The nanobody covers a patch of the DUF2188 domain-containing protein from Acetobacteraceae where a short strand lies beside a helix. Hydrophobic side chains fill the middle, charged ones line the rim, and a proline-rich tail runs along one side.

Target sequence: MHTSRPIEVQGRFLGVAVTQPAANRGSSWRFIATDPAVEDLDGFTFPSPEEARRIAGLVMQHGREPAGGAARPTVAP

Starting nanobody: QLQLVESGGGLVQAGGSMRLSCAASRNVGDHLVGWHRQAPGKQRELVAKIFSVGTNYADSVKGRFTISRDNTKNTVYLQMNSLKVEDTAVYYCAAGDFPSRRYYWGQGTQVTVSS

Every structure and every verdict on binding here comes from computation, with nothing measured. Residues are numbered sequentially along each chain, without an antibody scheme.

At the start, binder Phe51 in CDR2 rests on target Phe44, Ile55 and Val59, while binder Thr55 pairs backbone to backbone with target Thr45. CDR3 reaches the helix and the tail. Each step modifies the incumbent, the best design so far.

## Step 1: Gly96Tyr

The Gly96Tyr variant is predicted to bind more strongly than the starting design. Glycine in CDR3 only grazes target Pro77, whereas tyrosine packs against Pro73 and Pro77. The pose shifts, and binder Tyr103 also reaches target Pro73. Aromatic rings stack well on prolines, which plausibly explains the gain. Tyr96 is carried forward.

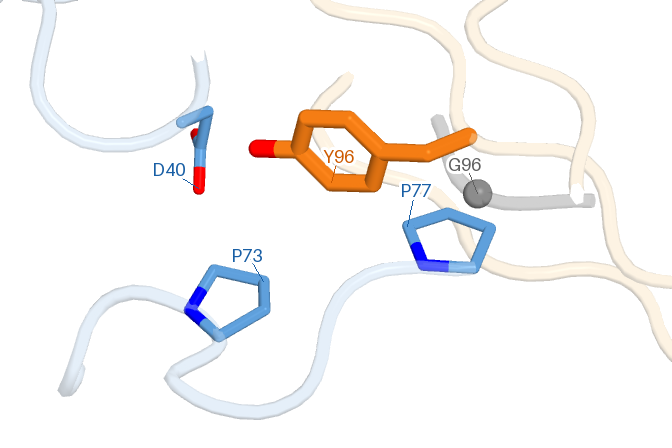
Gly96Tyr near target Asp40, Pro73 and Pro77, with the old side chain in gray, the new in orange and target residues in blue. The close-ups each come from a single predicted structure, whose polar contacts are dashed; the text goes by what most predictions agree on, which may be fewer bonds.

## Step 2: Val53Gly

Val53Gly is worth a look because it sharply impairs predicted binding. Valine in CDR2 sits against target Pro47 and Glu51, and the variant has no reliable placement. Lost packing or a looser backbone may be responsible, at least in this sequence context. The incumbent stands.

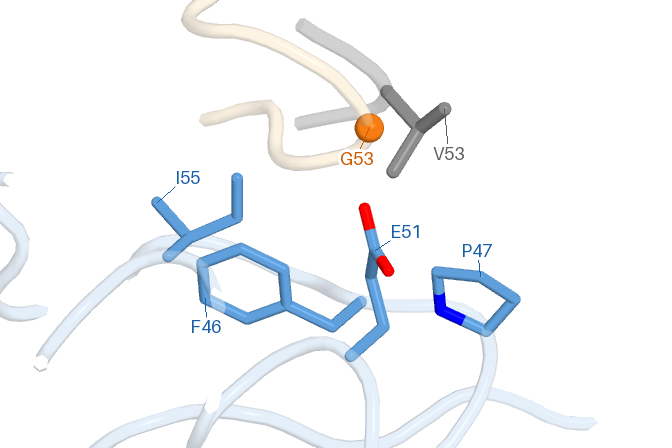
Val53Gly beside target Pro47 and Glu51.

## Step 3: Leu32Asp, Val53Met, Tyr103Trp

Together, Leu32Asp, Val53Met and Tyr103Trp are expected to lower affinity greatly. In the incumbent, Leu32 touches target Phe44 and Pro77, Val53 meets Pro47 and Glu51, and Tyr103 lies on the tail prolines and hydrogen-bonds to the Val75 backbone. No trustworthy pose emerges. A charge in leucine's hydrophobic setting is one suspect, but the three effects cannot be separated.

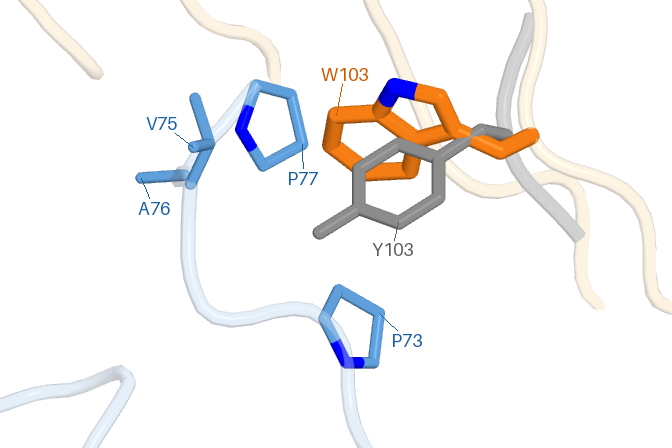
Tyr103Trp laid onto the incumbent's pose, near target Pro73, Val75 and Pro77.

## Step 4: Lys49Thr

With Lys49Thr in place, modelled binding is far weaker than for the incumbent. This CDR2 lysine lies against target Phe44 and Ala76. Threonine may be too short to replace that packing, though the variant's placement is too uncertain to tell.

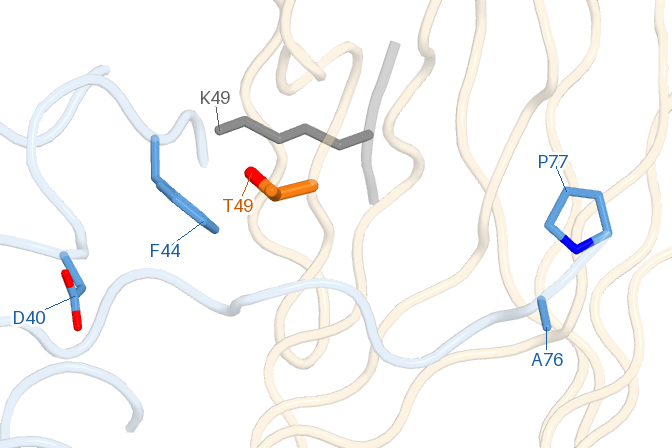
Lys49Thr beside target Phe44 and Ala76.

## Step 5: Gly34Asn

Gly34Asn likely makes a much poorer binder, by prediction. The CDR1 glycine just brushes target Pro77, and asparagine yields no dependable complex. There may be no room for a side chain here, but so faint a contact does not settle the cause.

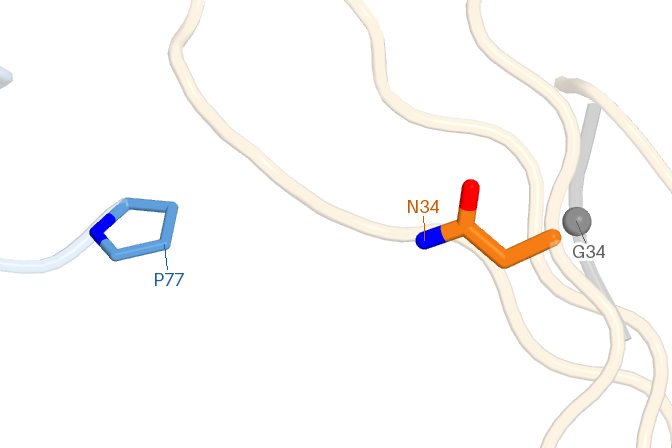
Gly34Asn near target Pro77.

## Step 6: Lys49Tyr

The call for Lys49Tyr: predicted binding is far down. An aromatic ring might seem a good partner for target Phe44, yet no credible pose replaces lysine's packing on Phe44 and Ala76. With threonine also disfavored, the site may need a slender, flexible chain or a positive charge.

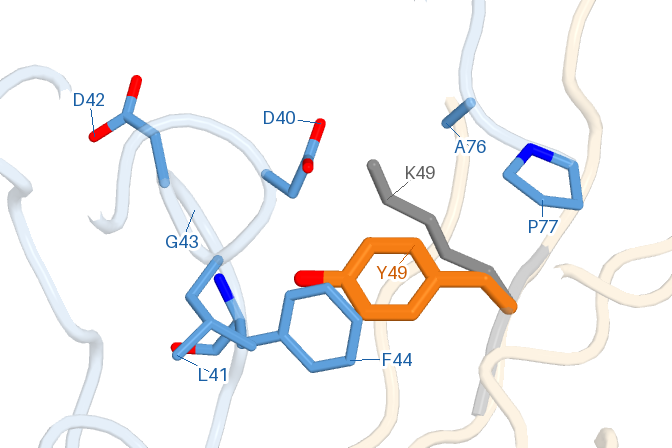
Lys49Tyr overlaid on the incumbent's pose, with target Asp40, Phe44 and Ala76.

## Step 7: Gly54Tyr

The Gly54Tyr variant is expected to bind far more weakly than the incumbent. This CDR2 glycine lightly touches target Phe44, Thr45, Phe46 and Ile55, and the variant cannot be placed reliably. A large ring probably crowds the strand and disturbs the neighboring backbone pairing.

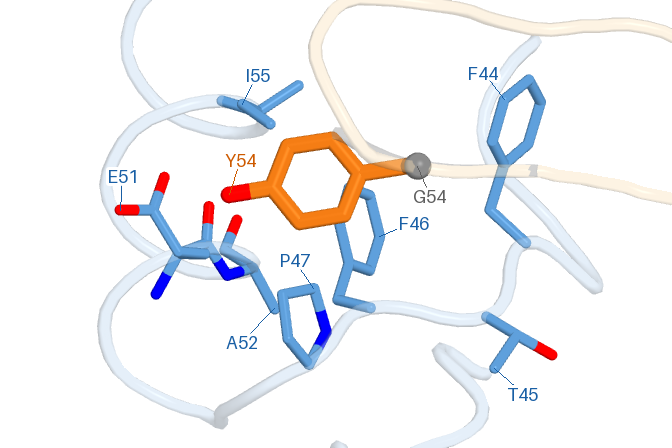
Gly54Tyr laid onto the incumbent's pose, among target Phe44, Thr45, Phe46 and Ile55.

## Step 8: Pro99Thr

Pro99Thr merits a look because it impairs modelled binding. Proline in CDR3 rests on target His62, which threonine hardly reaches. Binder His36, Ala94 and Tyr96 also lose their packing on target Pro77, suggesting that proline's rigidity helps organize the wider interface.

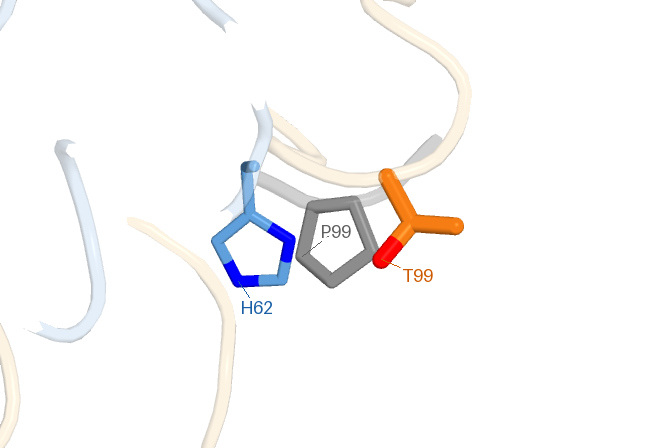
Pro99Thr beside target His62.

## Step 9: Tyr96Lys

Tyr96Lys is expected to leave affinity about intact. Lysine gives up target Pro73 and Pro77 for packing and a salt bridge with Asp40, and binder Tyr103 loses Pro73 as well. The charge pair appears to offset the lost ring contacts. The incumbent keeps Tyr96.

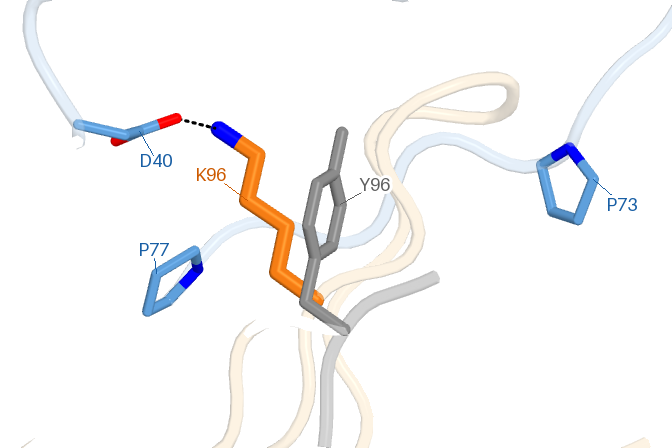
Tyr96Lys with target Asp40, Pro73 and Pro77.

## Step 10: Lys49Val, Asn56Ser, Pro99Leu

With Lys49Val, Asn56Ser and Pro99Leu in place, computed binding is much weaker, and no pose is dependable. The incumbent's Asn56 hydrogen-bonds to the target Asp42 backbone and lies on Gly43 and Phe44. Binder Lys49 meets target Phe44 and Ala76, and binder Pro99 meets His62. Positions 49 and 99 are each sensitive to other substitutions, but no single culprit is isolated here.

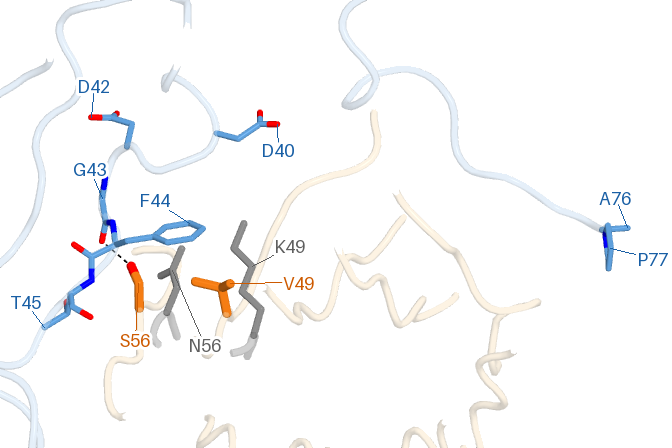
Asn56Ser and Lys49Val near target Asp42, Gly43, Phe44 and Ala76.

## Step 11: Phe51Leu, Asn56Lys, Tyr96Leu

Phe51Leu, Asn56Lys and Tyr96Leu together: a far poorer predicted binder than the incumbent. Leu51 keeps target Ile55 but loses Phe44 and Val59, Lys56 preserves asparagine's contacts, and Leu96 leaves the tail prolines. In the shifted pose, binder Val53 gains target Phe46, while binder Ser52 loses Ile55 and binder His36 and Ala94 lose Pro77. Removing the aromatic rings is a plausible cause, though the substitutions are not tested separately.

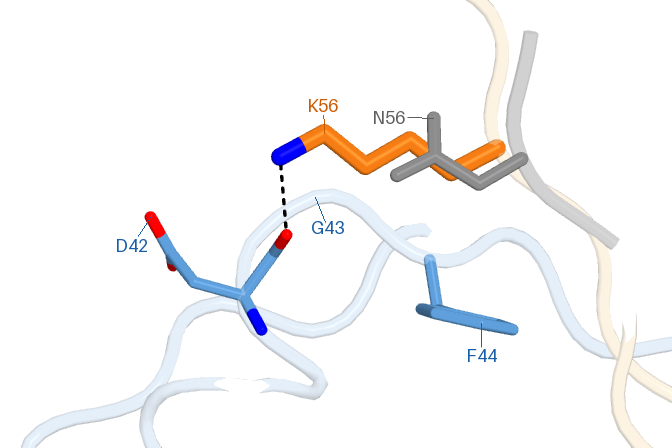
Asn56Lys against target Asp42, Gly43 and Phe44.

## Step 12: Leu32Val

For Leu32Val, the computed call is that binding is down. Leucine in CDR1 spans target Phe44 and Pro77, while the shorter valine only skims Phe44. Binder Phe51 gains target Leu41, but binder Ala94 and Tyr103 lose Pro77, and binder Arg101 loses its hydrogen bond to the His62 backbone. Reach seems to matter as well as hydrophobicity.

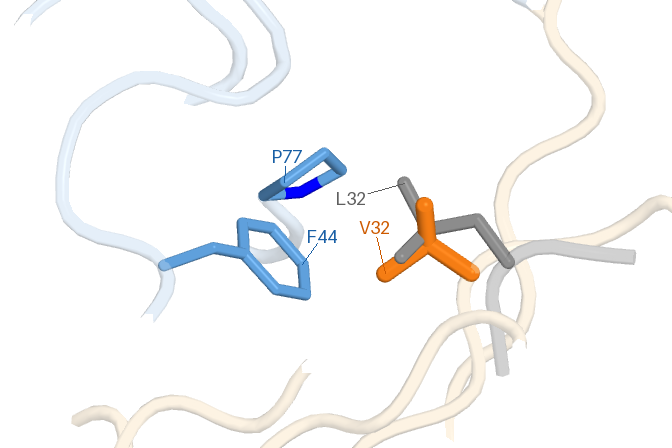
Leu32Val with target Phe44 and Pro77.

## Step 13: Lys49Phe, Gly54Val, Tyr103Met

The variant with Lys49Phe, Gly54Val and Tyr103Met is predicted to bind far more weakly and has no convincing placement. It replaces the lysine on target Phe44 and Ala76, the glycine beside the strand, and the tyrosine on the tail. The result agrees with the earlier sensitivity at positions 49 and 54, leaving methionine's share unknown.

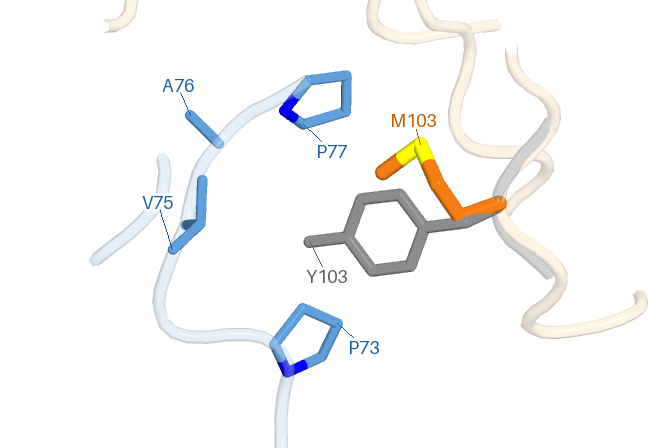
Tyr103Met overlaid on the incumbent's pose, beside target Pro73, Val75 and Pro77.

## Step 14: Ser52Gly, Val53Gly, Phe98Tyr

The combination of Ser52Gly, Val53Gly and Phe98Tyr deserves a look because it improves predicted binding. Binder Phe98 touches target Asp40, Val59 and His62. Tyrosine keeps the latter two, adds Leu58 and Gly63, and hydrogen-bonds to Asp40, presumably through its hydroxyl.

Gly52 gives up serine's hydrogen bond to target Arg54 and most of its contact with Ile55, but binder Asp30 now forms a salt bridge with Arg54. Gly53 trades valine's packing for a backbone hydrogen bond to target Glu51. Binder Phe51 gains target Leu41, while binder Asn56 loses its Asp42 bond and Gly43 packing.

Val53Gly alone is very costly, so its effect evidently depends on its companions; adjacent glycines may let the loop settle differently. All three substitutions are carried forward, with none credited individually.

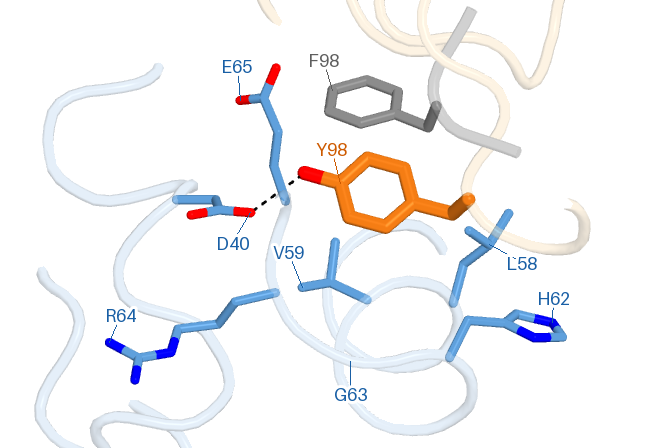
Phe98Tyr among target Asp40, Leu58, Val59 and His62.

## Step 15: Arg101Lys

Arg101Lys is expected to leave affinity essentially unchanged. Arginine in CDR3 hydrogen-bonds to the backbone of target Arg64, and lysine to that of His62. Either long donor seems able to find a carbonyl here. Arg101 stays.

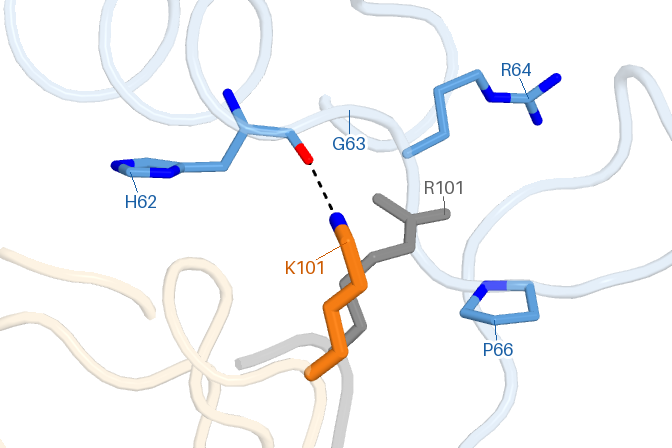
Arg101Lys near target His62 and Arg64.

## Step 16: Gly29Tyr

With Gly29Tyr in place, predicted binding is stronger than for the incumbent. The CDR1 glycine has no lasting target contact, whereas tyrosine reaches far enough to hydrogen-bond to target Glu51. This apparently outweighs binder Tyr98 losing its packing on target His62. Tyr29 is kept.

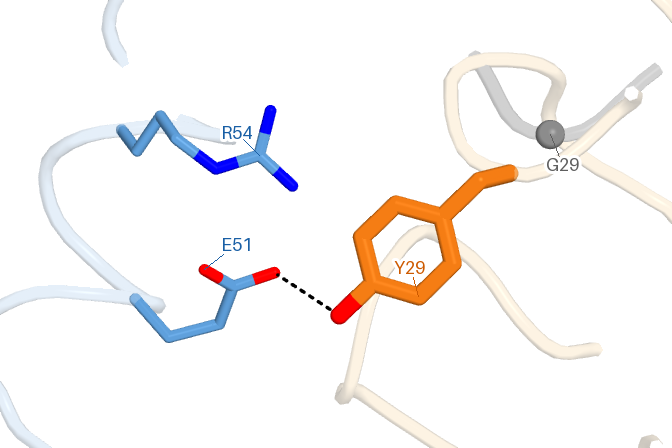
Gly29Tyr with target Glu51 and Arg54.

## The resulting design

The best design overall carries Gly29Tyr, Ser52Gly, Val53Gly, Gly96Tyr and Phe98Tyr. It is predicted to bind far better than the start, with a confidently modelled interface.

Final sequence: QLQLVESGGGLVQAGGSMRLSCAASRNVYDHLVGWHRQAPGKQRELVAKIFGGGTNYADSVKGRFTISRDNTKNTVYLQMNSLKVEDTAVYYCAAYDYPSRRYYWGQGTQVTVSS

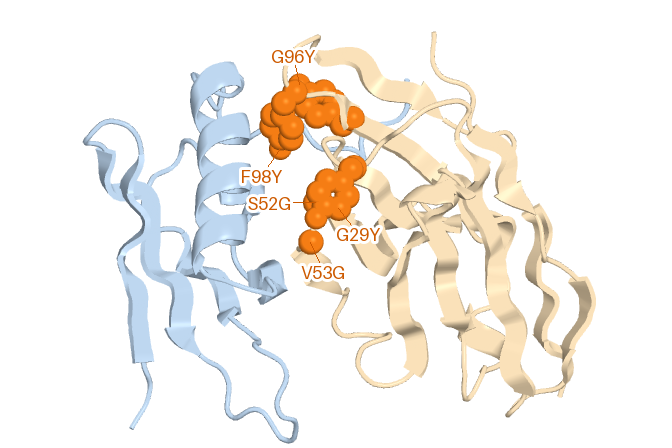
The whole final complex, with the target pale blue, the binder pale orange and side chains that differ from the start as orange spheres.

## What this target wants

The predictions favor a hydrophobic center built on an aromatic at binder position 51, covering target Leu41, Phe44, Ile55, Leu58 and Val59. Binder Lys49 and Asn56 also lie against Phe44, Thr55 pairs with the target strand, and Pro99 rests on the helix.

At the rim they favor polar partners: binder Tyr29 and the Gly53 backbone for target Glu51, binder Asp30 for target Arg54, and binder Tyr98 for target Asp40. Binder position 96 accepts tyrosine or lysine, and position 101 arginine or lysine. Tail contacts vary: in the final complex binder Trp105 covers target Pro77, and neither Tyr96 nor Leu32 is among the main contacts.

In the binder, the predictions disfavor replacing Lys49 or Pro99, shortening Leu32, and adding bulk at Gly34 or Gly54. They support Gly53 only in the company of Gly52 and Tyr98, so those three are best kept together.